# Interface mutations in a minibinder designed against CheW

The target is the chemotaxis protein CheW from Eubacteriales, an adaptor that couples chemoreceptors to the kinase CheA. The site spans several β-strands and adjoining loops, and presents a mixture of nonpolar, polar and charged side chains.

Target sequence: MAEETKNGYLELYCGDGYARVPMEQVGMILSRPEIIAVPGAPEDVAGMVYFHNRLIAVRYPQGAQRKSSYGCAVLICREDGGLYGLLADSLSGGDRLDTVYE

Starting 71-residue minibinder: NPEVLDFKDNSDHKPVLEKMSLNFLKGVVYALRKLKRLLRRKRDYEGERNVKAFLKEAKKLVKKKEKEEAQ

The predicted pose of the binder on its target:
């Protein structure tokens, strides 16, 4: 019932950067992620993280600037089962507790 | 089961690696070497083994692309 009444979005803020993602696509939020730099990566790719035996590309939200560290990486579950991350320092709309992470 | 995540089958990733530019792929090889060392230091030997296999694949693709660009 509560899940059905809100088709909410998670808003991600990272400096001047911003992204909005459907809450149902949010898989996991990694606190203070260790990002492995990938020289020669596209401009929107900050690097990779290793999580549960997967290499996951982590991207800057649009408008974000490079920094030495970030508050979190929000892992997004694609419909095809793929996973990517978006960097953020603060989140809005993430007060829903019924998202399954297990 | 969508809750199970692991590296045991990397075949879905090979076409993506083949589409990468040579510079980006070299960066991935570099990142994988650093990750391999990190996992060894943390005594995650299964993770190290999985990354080592992926690194082998990435290195092969670098060599293949270098040959293609030399022509």
């Amino acid at each position: 019932m509560a899940e059905e009444t809100k088709n909410g979005y998670l808003e991600l803020y990272c400096g001047d950067g911003y992204a909005r993602v459907p809450m149902e696509q949010v898989g996991m939020i990694l606190s203070r992620p260790e990002i492995i730099a990938v020289p020669g990566a596209p401009e929107d790719v900050a690097g990779m993280v290793y999580f549960h035996n997967r290499l996951i590309a982590v991207r800057y939200p649009q408008g974000a600037q490079r920094k030495s560290s970030y508050g979190c990486a929000v892992l997004i579950c694609r419909e095809d089962g793929g996973l990517y991350g978006l960097l953020a320092d603060s989140l809005s709309g993430g007060d829903r507790l019924d998202t399954v992470y297990e | 089961n969508p809750e199970v995540l692991d590296f045991k089958d990397n075949s879905d990733h090979k076409p993506v690696l083949e589409k990468m530019s040579l510079n980006f792929l070299k960066g991935v090889v570099y990142a994988l070497r650093k990750l391999k060392r990190l996992l060894r230091r943390k005594r995650d030997y299964e993770g190290e083994r999985n990354v080592k296999a992926f690194l082998k694949e990435a290195k092969k693709l670098v060599k293949k692309k270098e040959k293609e660009e030399a022509q």

Every structure and binding outcome described here is a computational prediction, and none has been measured. Each variant is made from and compared with the template, meaning the best design so far, which is initially the starting design.

## 1. Leu35Glu

Predicted binding by the Leu35Glu variant trails that of the template. Leu35, in the binder's second helix, rests against target Ile36 and Tyr50, whereas the variant has no reliable modelled pose. A carboxylate is probably costly to bury between these largely nonpolar side chains.

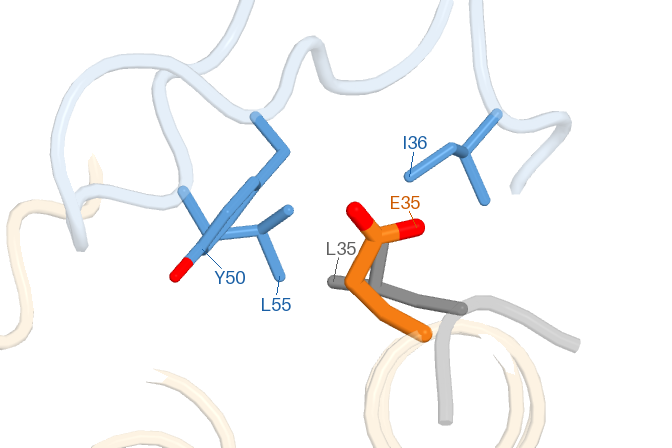
Leu35Glu with target Ile36, Tyr50 and Leu55; close-ups show the old side chain in gray, the new one in orange and target residues in blue. These views use one predicted model apiece and draw its polar contacts as dashes; the text goes by what most predictions agree on, which may be fewer bonds.

## 2. Val28Ala

With Val28Ala, predicted affinity for the target worsens. Binder Val28, in helix 2, only grazes target Val38 and Met48, yet the alanine variant cannot be placed with confidence. Losing two methyl groups may loosen packing at the interface or within the binder.

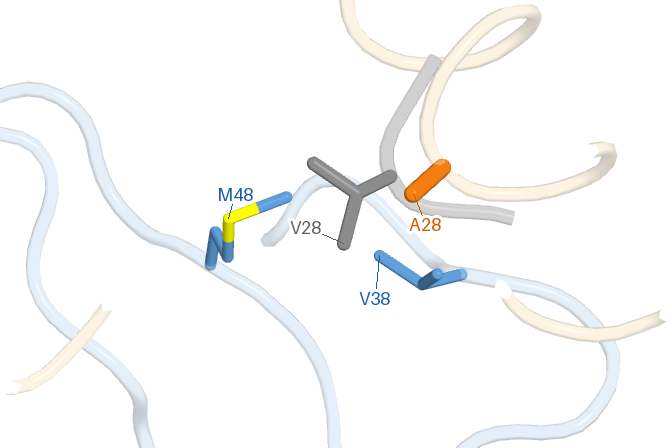
Val28Ala with target Val38 and Met48.

## 3. Phe7Tyr and Leu32Pro

Together, Phe7Tyr and Leu32Pro are a predicted setback. Binder loop residue Phe7 contacts target Tyr50, Asn53, Arg54 and Leu55 and shares a backbone hydrogen bond with Asn53, while Leu32 in helix 2 meets target Leu55. The variant yields no dependable complex. Proline may disrupt the helix and the added hydroxyl may fit poorly, but their effects cannot be separated.

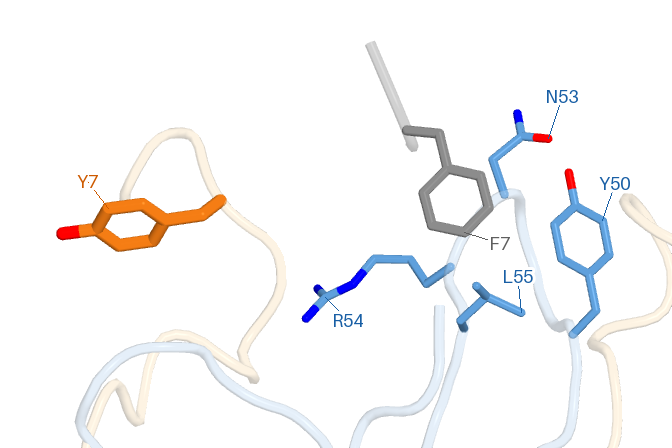
Phe7Tyr, overlaid on the template's pose, with target Tyr50, Asn53, Arg54 and Leu55.

## 4. Leu35Arg

The Leu35Arg mutation is predicted to hurt binding. Leucine's contacts with target Ile36 and Tyr50 give way to an uncertain pose. Since both charges fare poorly at this helix 2 position, it appears to need a nonpolar side chain.

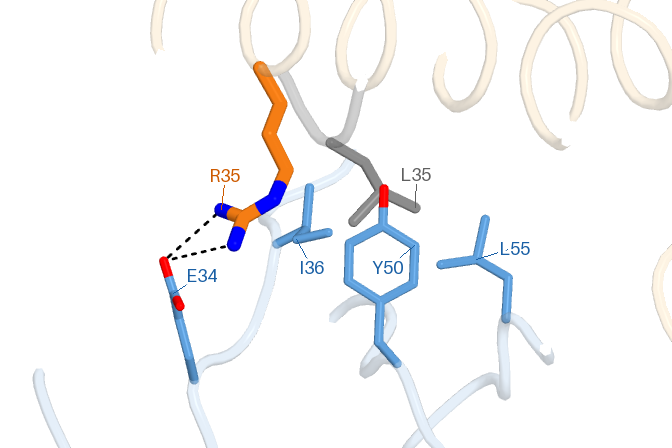
Leu35Arg with target Glu34, Ile36, Tyr50 and Leu55.

## 5. Glu3His and Leu39Ile

Glu3His with Leu39Ile can be called neutral for predicted binding. In the binder's N-terminal loop, Glu3 has no consistent partner, whereas His3 lies against target Arg78 and hydrogen-bonds to it. Ile39 preserves leucine's helix 2 contact with target Tyr50, and binder Leu5 gains contact with target Met48. The added contacts bring no evident net benefit, and neither mutation is retained.

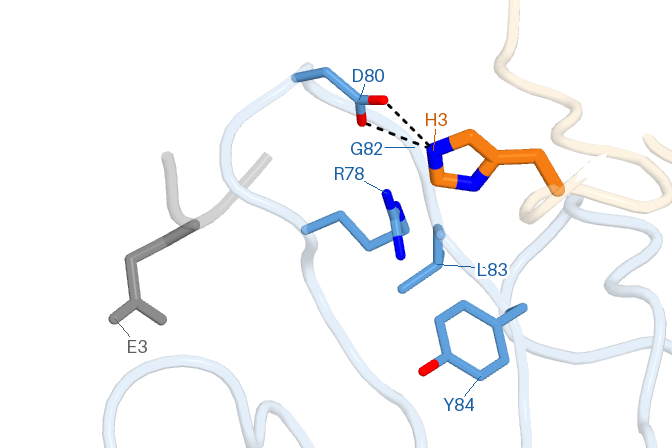
Glu3His, with the template overlaid on the new pose, near target Arg78, Leu83 and Tyr84.

## 6. Asp6Leu and Gly27Ile

Computed binding by the variant carrying Asp6Leu and Gly27Ile falls below that of the template. Asp6, in the binder's strand, lightly touches target Asn53 and Arg54, and Gly27 in helix 2 skims target Val38 and Pro39. No convincing pose emerges after mutation. Losing an acid near Arg54 or crowding the target loop could each contribute.

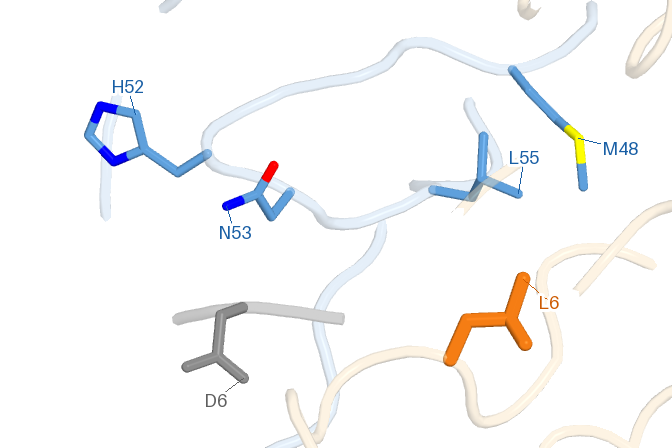
Asp6Leu, overlaid on the template's pose, with target Met48, His52, Asn53 and Leu55.

## 7. Tyr30Lys and Leu38Arg

With Tyr30Lys and Leu38Arg, modelled affinity declines. In the template's second helix, Tyr30 lies against target Pro39 and Leu38 against target Glu34. Although arginine could in principle pair with that glutamate, the variant has no well-defined binding mode. Lost packing at either position may be responsible.

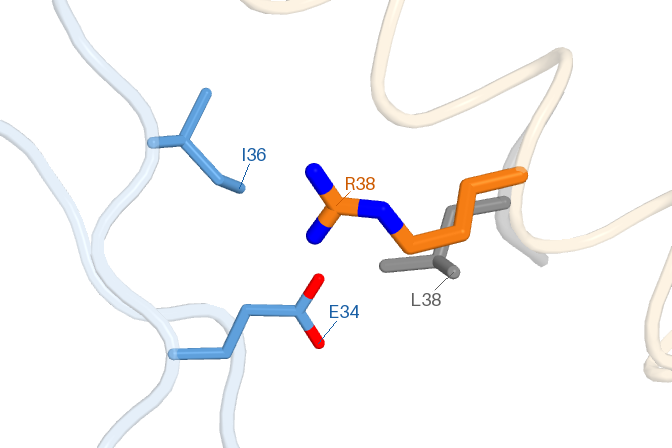
Leu38Arg with target Glu34 and Ile36.

## 8. Gly27Gln

Gly27Gln amounts to a setback for predicted binding. Glycine's glancing contact with target Val38 and Pro39 is replaced by an unreliable pose. This stretch of helix 2 may leave little room for a side chain, which would also fit the earlier variant containing Ile27.

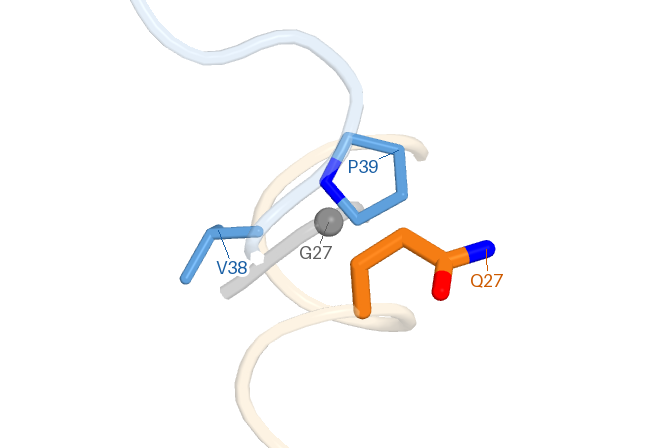
Gly27Gln with target Val38 and Pro39.

## 9. Leu5Phe

The Leu5Phe mutation helps predicted binding. Leu5, in the binder's strand, only brushes target Asn53 and Arg54, but Phe5 packs against target Met48 and Leu55 and forms a backbone hydrogen bond with Leu55. Binder Val4 and Asp6 gain contacts with target Gly82 and Arg54, respectively. The ring plausibly settles on the nonpolar patch and aligns the binder's strand with the target's. This variant becomes the template.

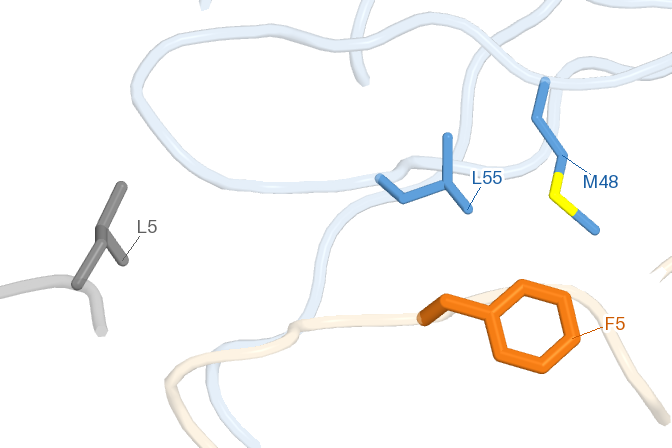
Leu5Phe, with the earlier binder overlaid on the new pose, beside target Met48 and Leu55.

## 10. Phe5Arg

Phe5Arg ranks as a large loss for predicted binding. Where Phe5 holds the binder's strand against target Met48 and Leu55, the arginine variant cannot be positioned reliably. A flexible, charged side chain is presumably a poor match for this hydrophobic surface.

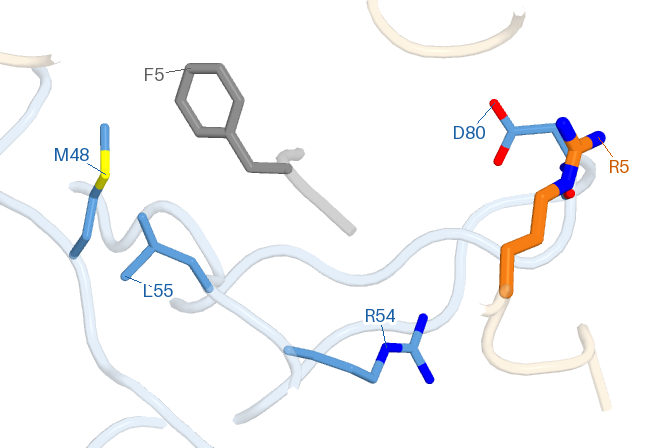
Phe5Arg, overlaid on the template's pose, with target Met48, Arg54, Leu55 and Asp80.

## 11. Phe5Tyr

Predicted binding by the Phe5Tyr variant trails that of the template. Tyrosine keeps the ring that meets target Met48 and Leu55, yet the bound arrangement becomes uncertain. Aromaticity alone seems insufficient, perhaps because the hydroxyl would enter nonpolar surroundings without a hydrogen-bond partner.

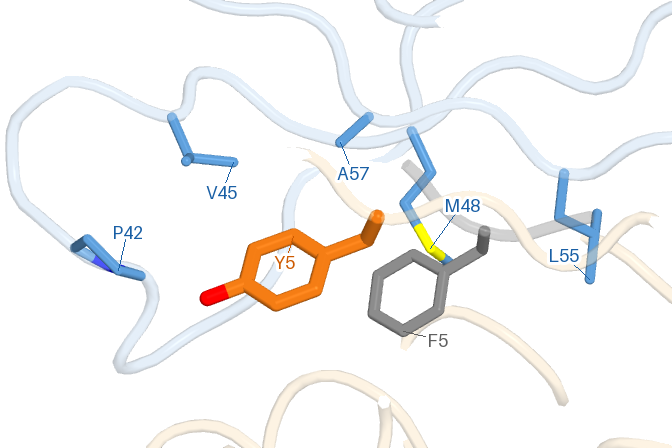
Phe5Tyr with target Pro42, Val45, Met48, Leu55 and Ala57.

## 12. Ala31Ile

With Ala31Ile, expected affinity worsens sharply. Binder Ala31, in helix 2, makes light contact with target Ile36, Ala37 and Val38, and the variant gives no trustworthy pose. The helix probably passes too close to this loop to accommodate a bulky, β-branched residue, even a hydrophobic one.

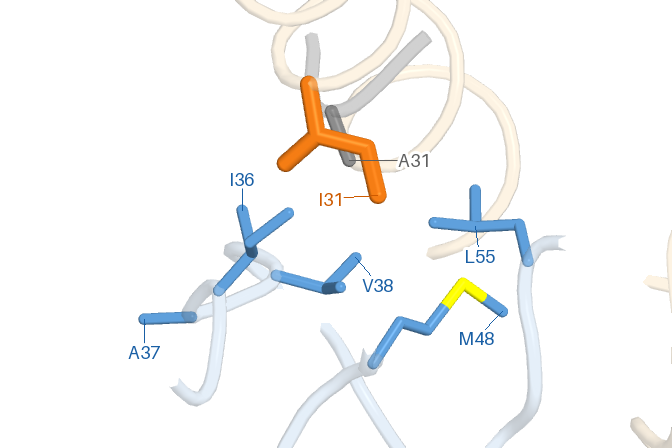
Ala31Ile with target Ile36, Ala37, Val38, Met48 and Leu55.

## 13. Phe5Met

Phe5Met is a predicted setback. Met5 contacts target Met48 and Ala57 but lacks phenylalanine's packing and backbone hydrogen bond with Leu55. Binder Val4 loses target Gly82 and Leu83, and binder Asp6 loses target Arg54, although binder Val51 gains target Tyr50. A flexible nonpolar chain apparently positions the strand less well than a rigid phenyl ring.

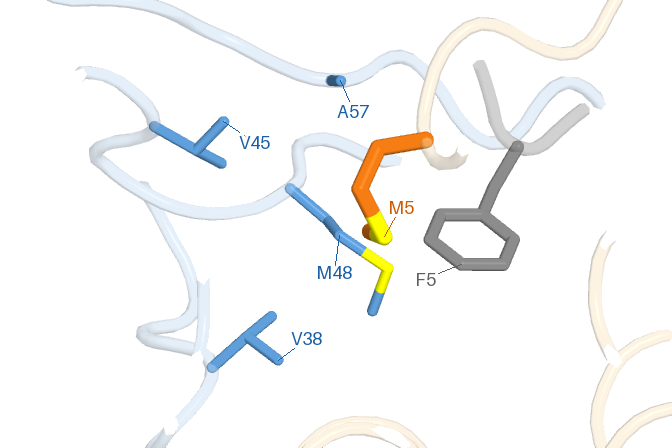
Phe5Met, with the template overlaid on the new pose, near target Val38, Val45, Met48 and Ala57.

## 14. Leu35Met

The Leu35Met mutation greatly helps predicted binding. In the current template, Leu35 contacts target Tyr50 and Leu55; Met35 keeps both and also reaches Ile36, Met48 and Val49. Along helix 2, binder Ala31, Leu32 and Leu38 gain packing with target Val38, Met48 and Ile36, respectively. The longer, unbranched side chain probably threads further into the hydrophobic surface and lets the helix sit more snugly. This variant becomes the template.

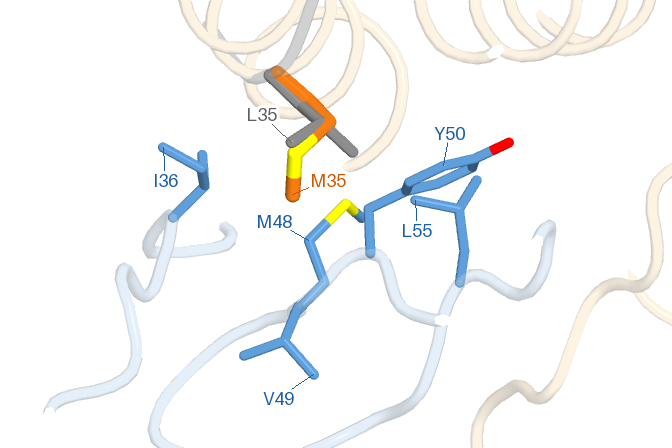
Leu35Met, with the earlier binder overlaid on the new pose, among target Ile36, Met48, Val49, Tyr50 and Leu55.

## 15. Glu3Asn

Glu3Asn is best described as neutral for predicted binding. Binder Glu3 now rests on target Arg78 and Tyr84, whereas Asn3 contacts target Pro42 and Val45 and hydrogen-bonds to Asp44. The terminal loop seems to exchange one set of partners for another of similar value, and the template is unchanged.

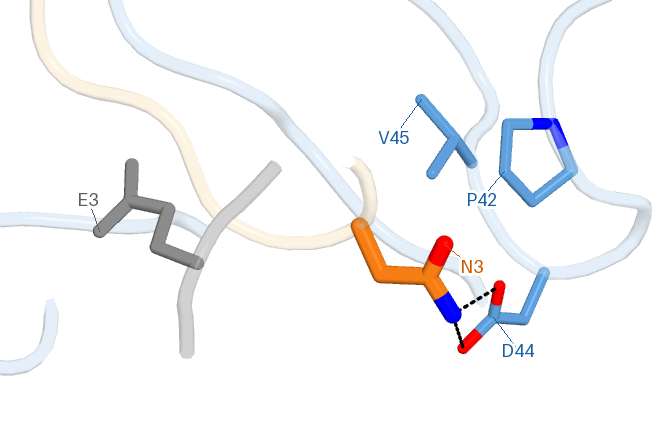
Glu3Asn, with the template overlaid on the new pose, near target Pro42, Asp44 and Val45.

## 16. Glu3Asp

Modelled binding by the Glu3Asp variant resembles that of the template. The shorter acid gives up target Arg78 and Tyr84 and only grazes Ala57 and Arg59. This suggests that side-chain contacts at binder position 3 contribute little. Glu3 is kept.

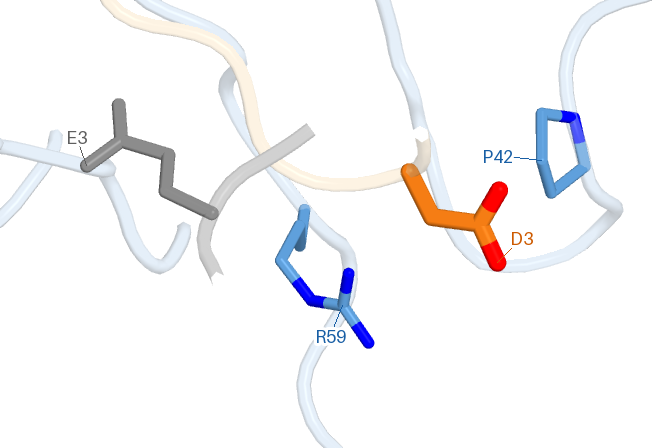
Glu3Asp, with the template overlaid on the new pose, near target Pro42 and Arg59.

## 17. Tyr30Lys and Lys34Val

With Tyr30Lys and Lys34Val, both in helix 2, predicted affinity worsens. Tyrosine's packing against target Pro39 dwindles to a marginal contact, while Val34 meets target Ile36 as lysine does. Aromatic rings stack well on proline, so losing Tyr30 is a plausible cause, but valine's low helix propensity could also matter.

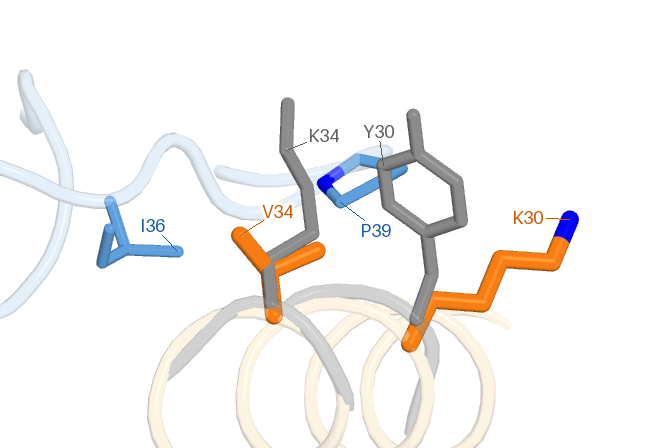
Lys34Val and Tyr30Lys with target Ile36 and Pro39.

## 18. Asp9Lys and Val28Leu

Together, Asp9Lys and Val28Leu are a predicted improvement. Binder loop position 9 has no persistent target contact with either residue, and Leu28 in helix 2, like valine, only brushes target Val38. The contacts do not explain the gain. Altered charge or a more stable helix might contribute, but neither mutation can be credited alone. Both enter the template.

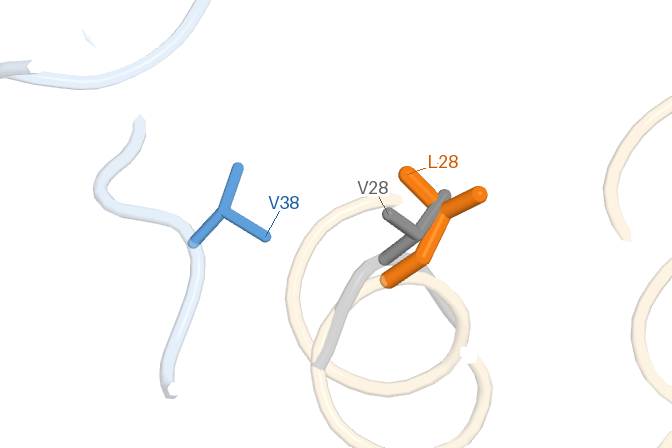
Val28Leu with target Val38.

## 19. Lys42Tyr and Val51Tyr

Combining Lys42Tyr and Val51Tyr severely hurts predicted binding. Binder Lys42, in helix 2, forms a salt bridge with target Glu34, and Val51 in helix 3 lies against target Tyr50. The variant has no credible pose. Removal of the charge pair, crowding at Tyr50, or both could account for this, and neither mutation is retained.

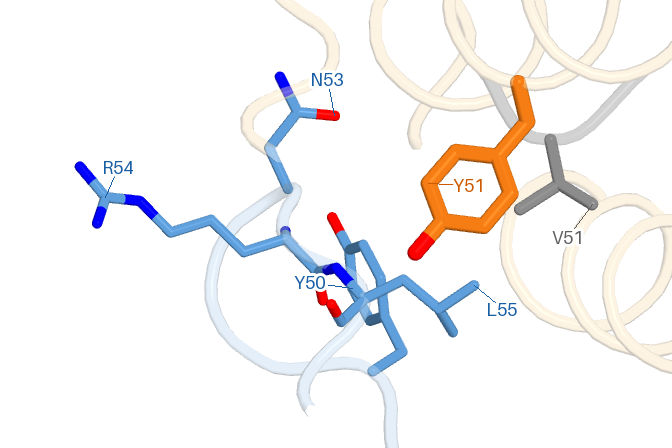
Val51Tyr with target Tyr50, Asn53, Arg54 and Leu55.

## The best design and the target's preferences

The overall best design is variant 18, which carries Leu5Phe, Asp9Lys, Val28Leu and Leu35Met. Its interface is modelled with confidence, and its predicted binding far surpasses that of the starting design.

Final sequence: NPEVFDFKKNSDHKPVLEKMSLNFLKGLVYALRKMKRLLRRKRDYEGERNVKAFLKEAKKLVKKKEKEEAQ

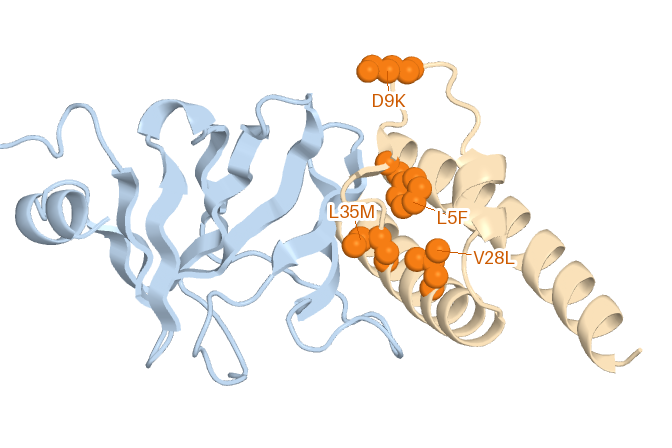
The whole final complex, with the target in pale blue, the binder in pale orange and side chains that differ from the start as orange spheres.

The predictions favor a binder that covers the surface around target Ile36, Met48, Tyr50 and Leu55 with a helix and a short strand. The clearest preferences are for methionine at binder position 35, where nonpolar reach seems to count, and phenylalanine at position 5, which outranks leucine, methionine, tyrosine and arginine. Backbone hydrogen bonds join binder Phe5 to target Leu55 and binder Phe7 to target Asn53.

Around this core, the predictions favor small residues at binder positions 27 and 31, and a nonpolar residue larger than alanine at 28. Paired mutations give less direct support for keeping aromatic Phe7 and Tyr30, aliphatic Leu32, Leu38 and Val51, and the salt bridges from binder Asp6 to target Arg54 and from binder Lys42 to target Glu34. Binder position 3 tolerates several polar side chains.

The predictions disfavor charge at binder position 35, a charged or hydroxyl-bearing side chain at 5, added bulk where helix 2 passes the target's Ile36–Pro39 loop, and probably proline within that helix.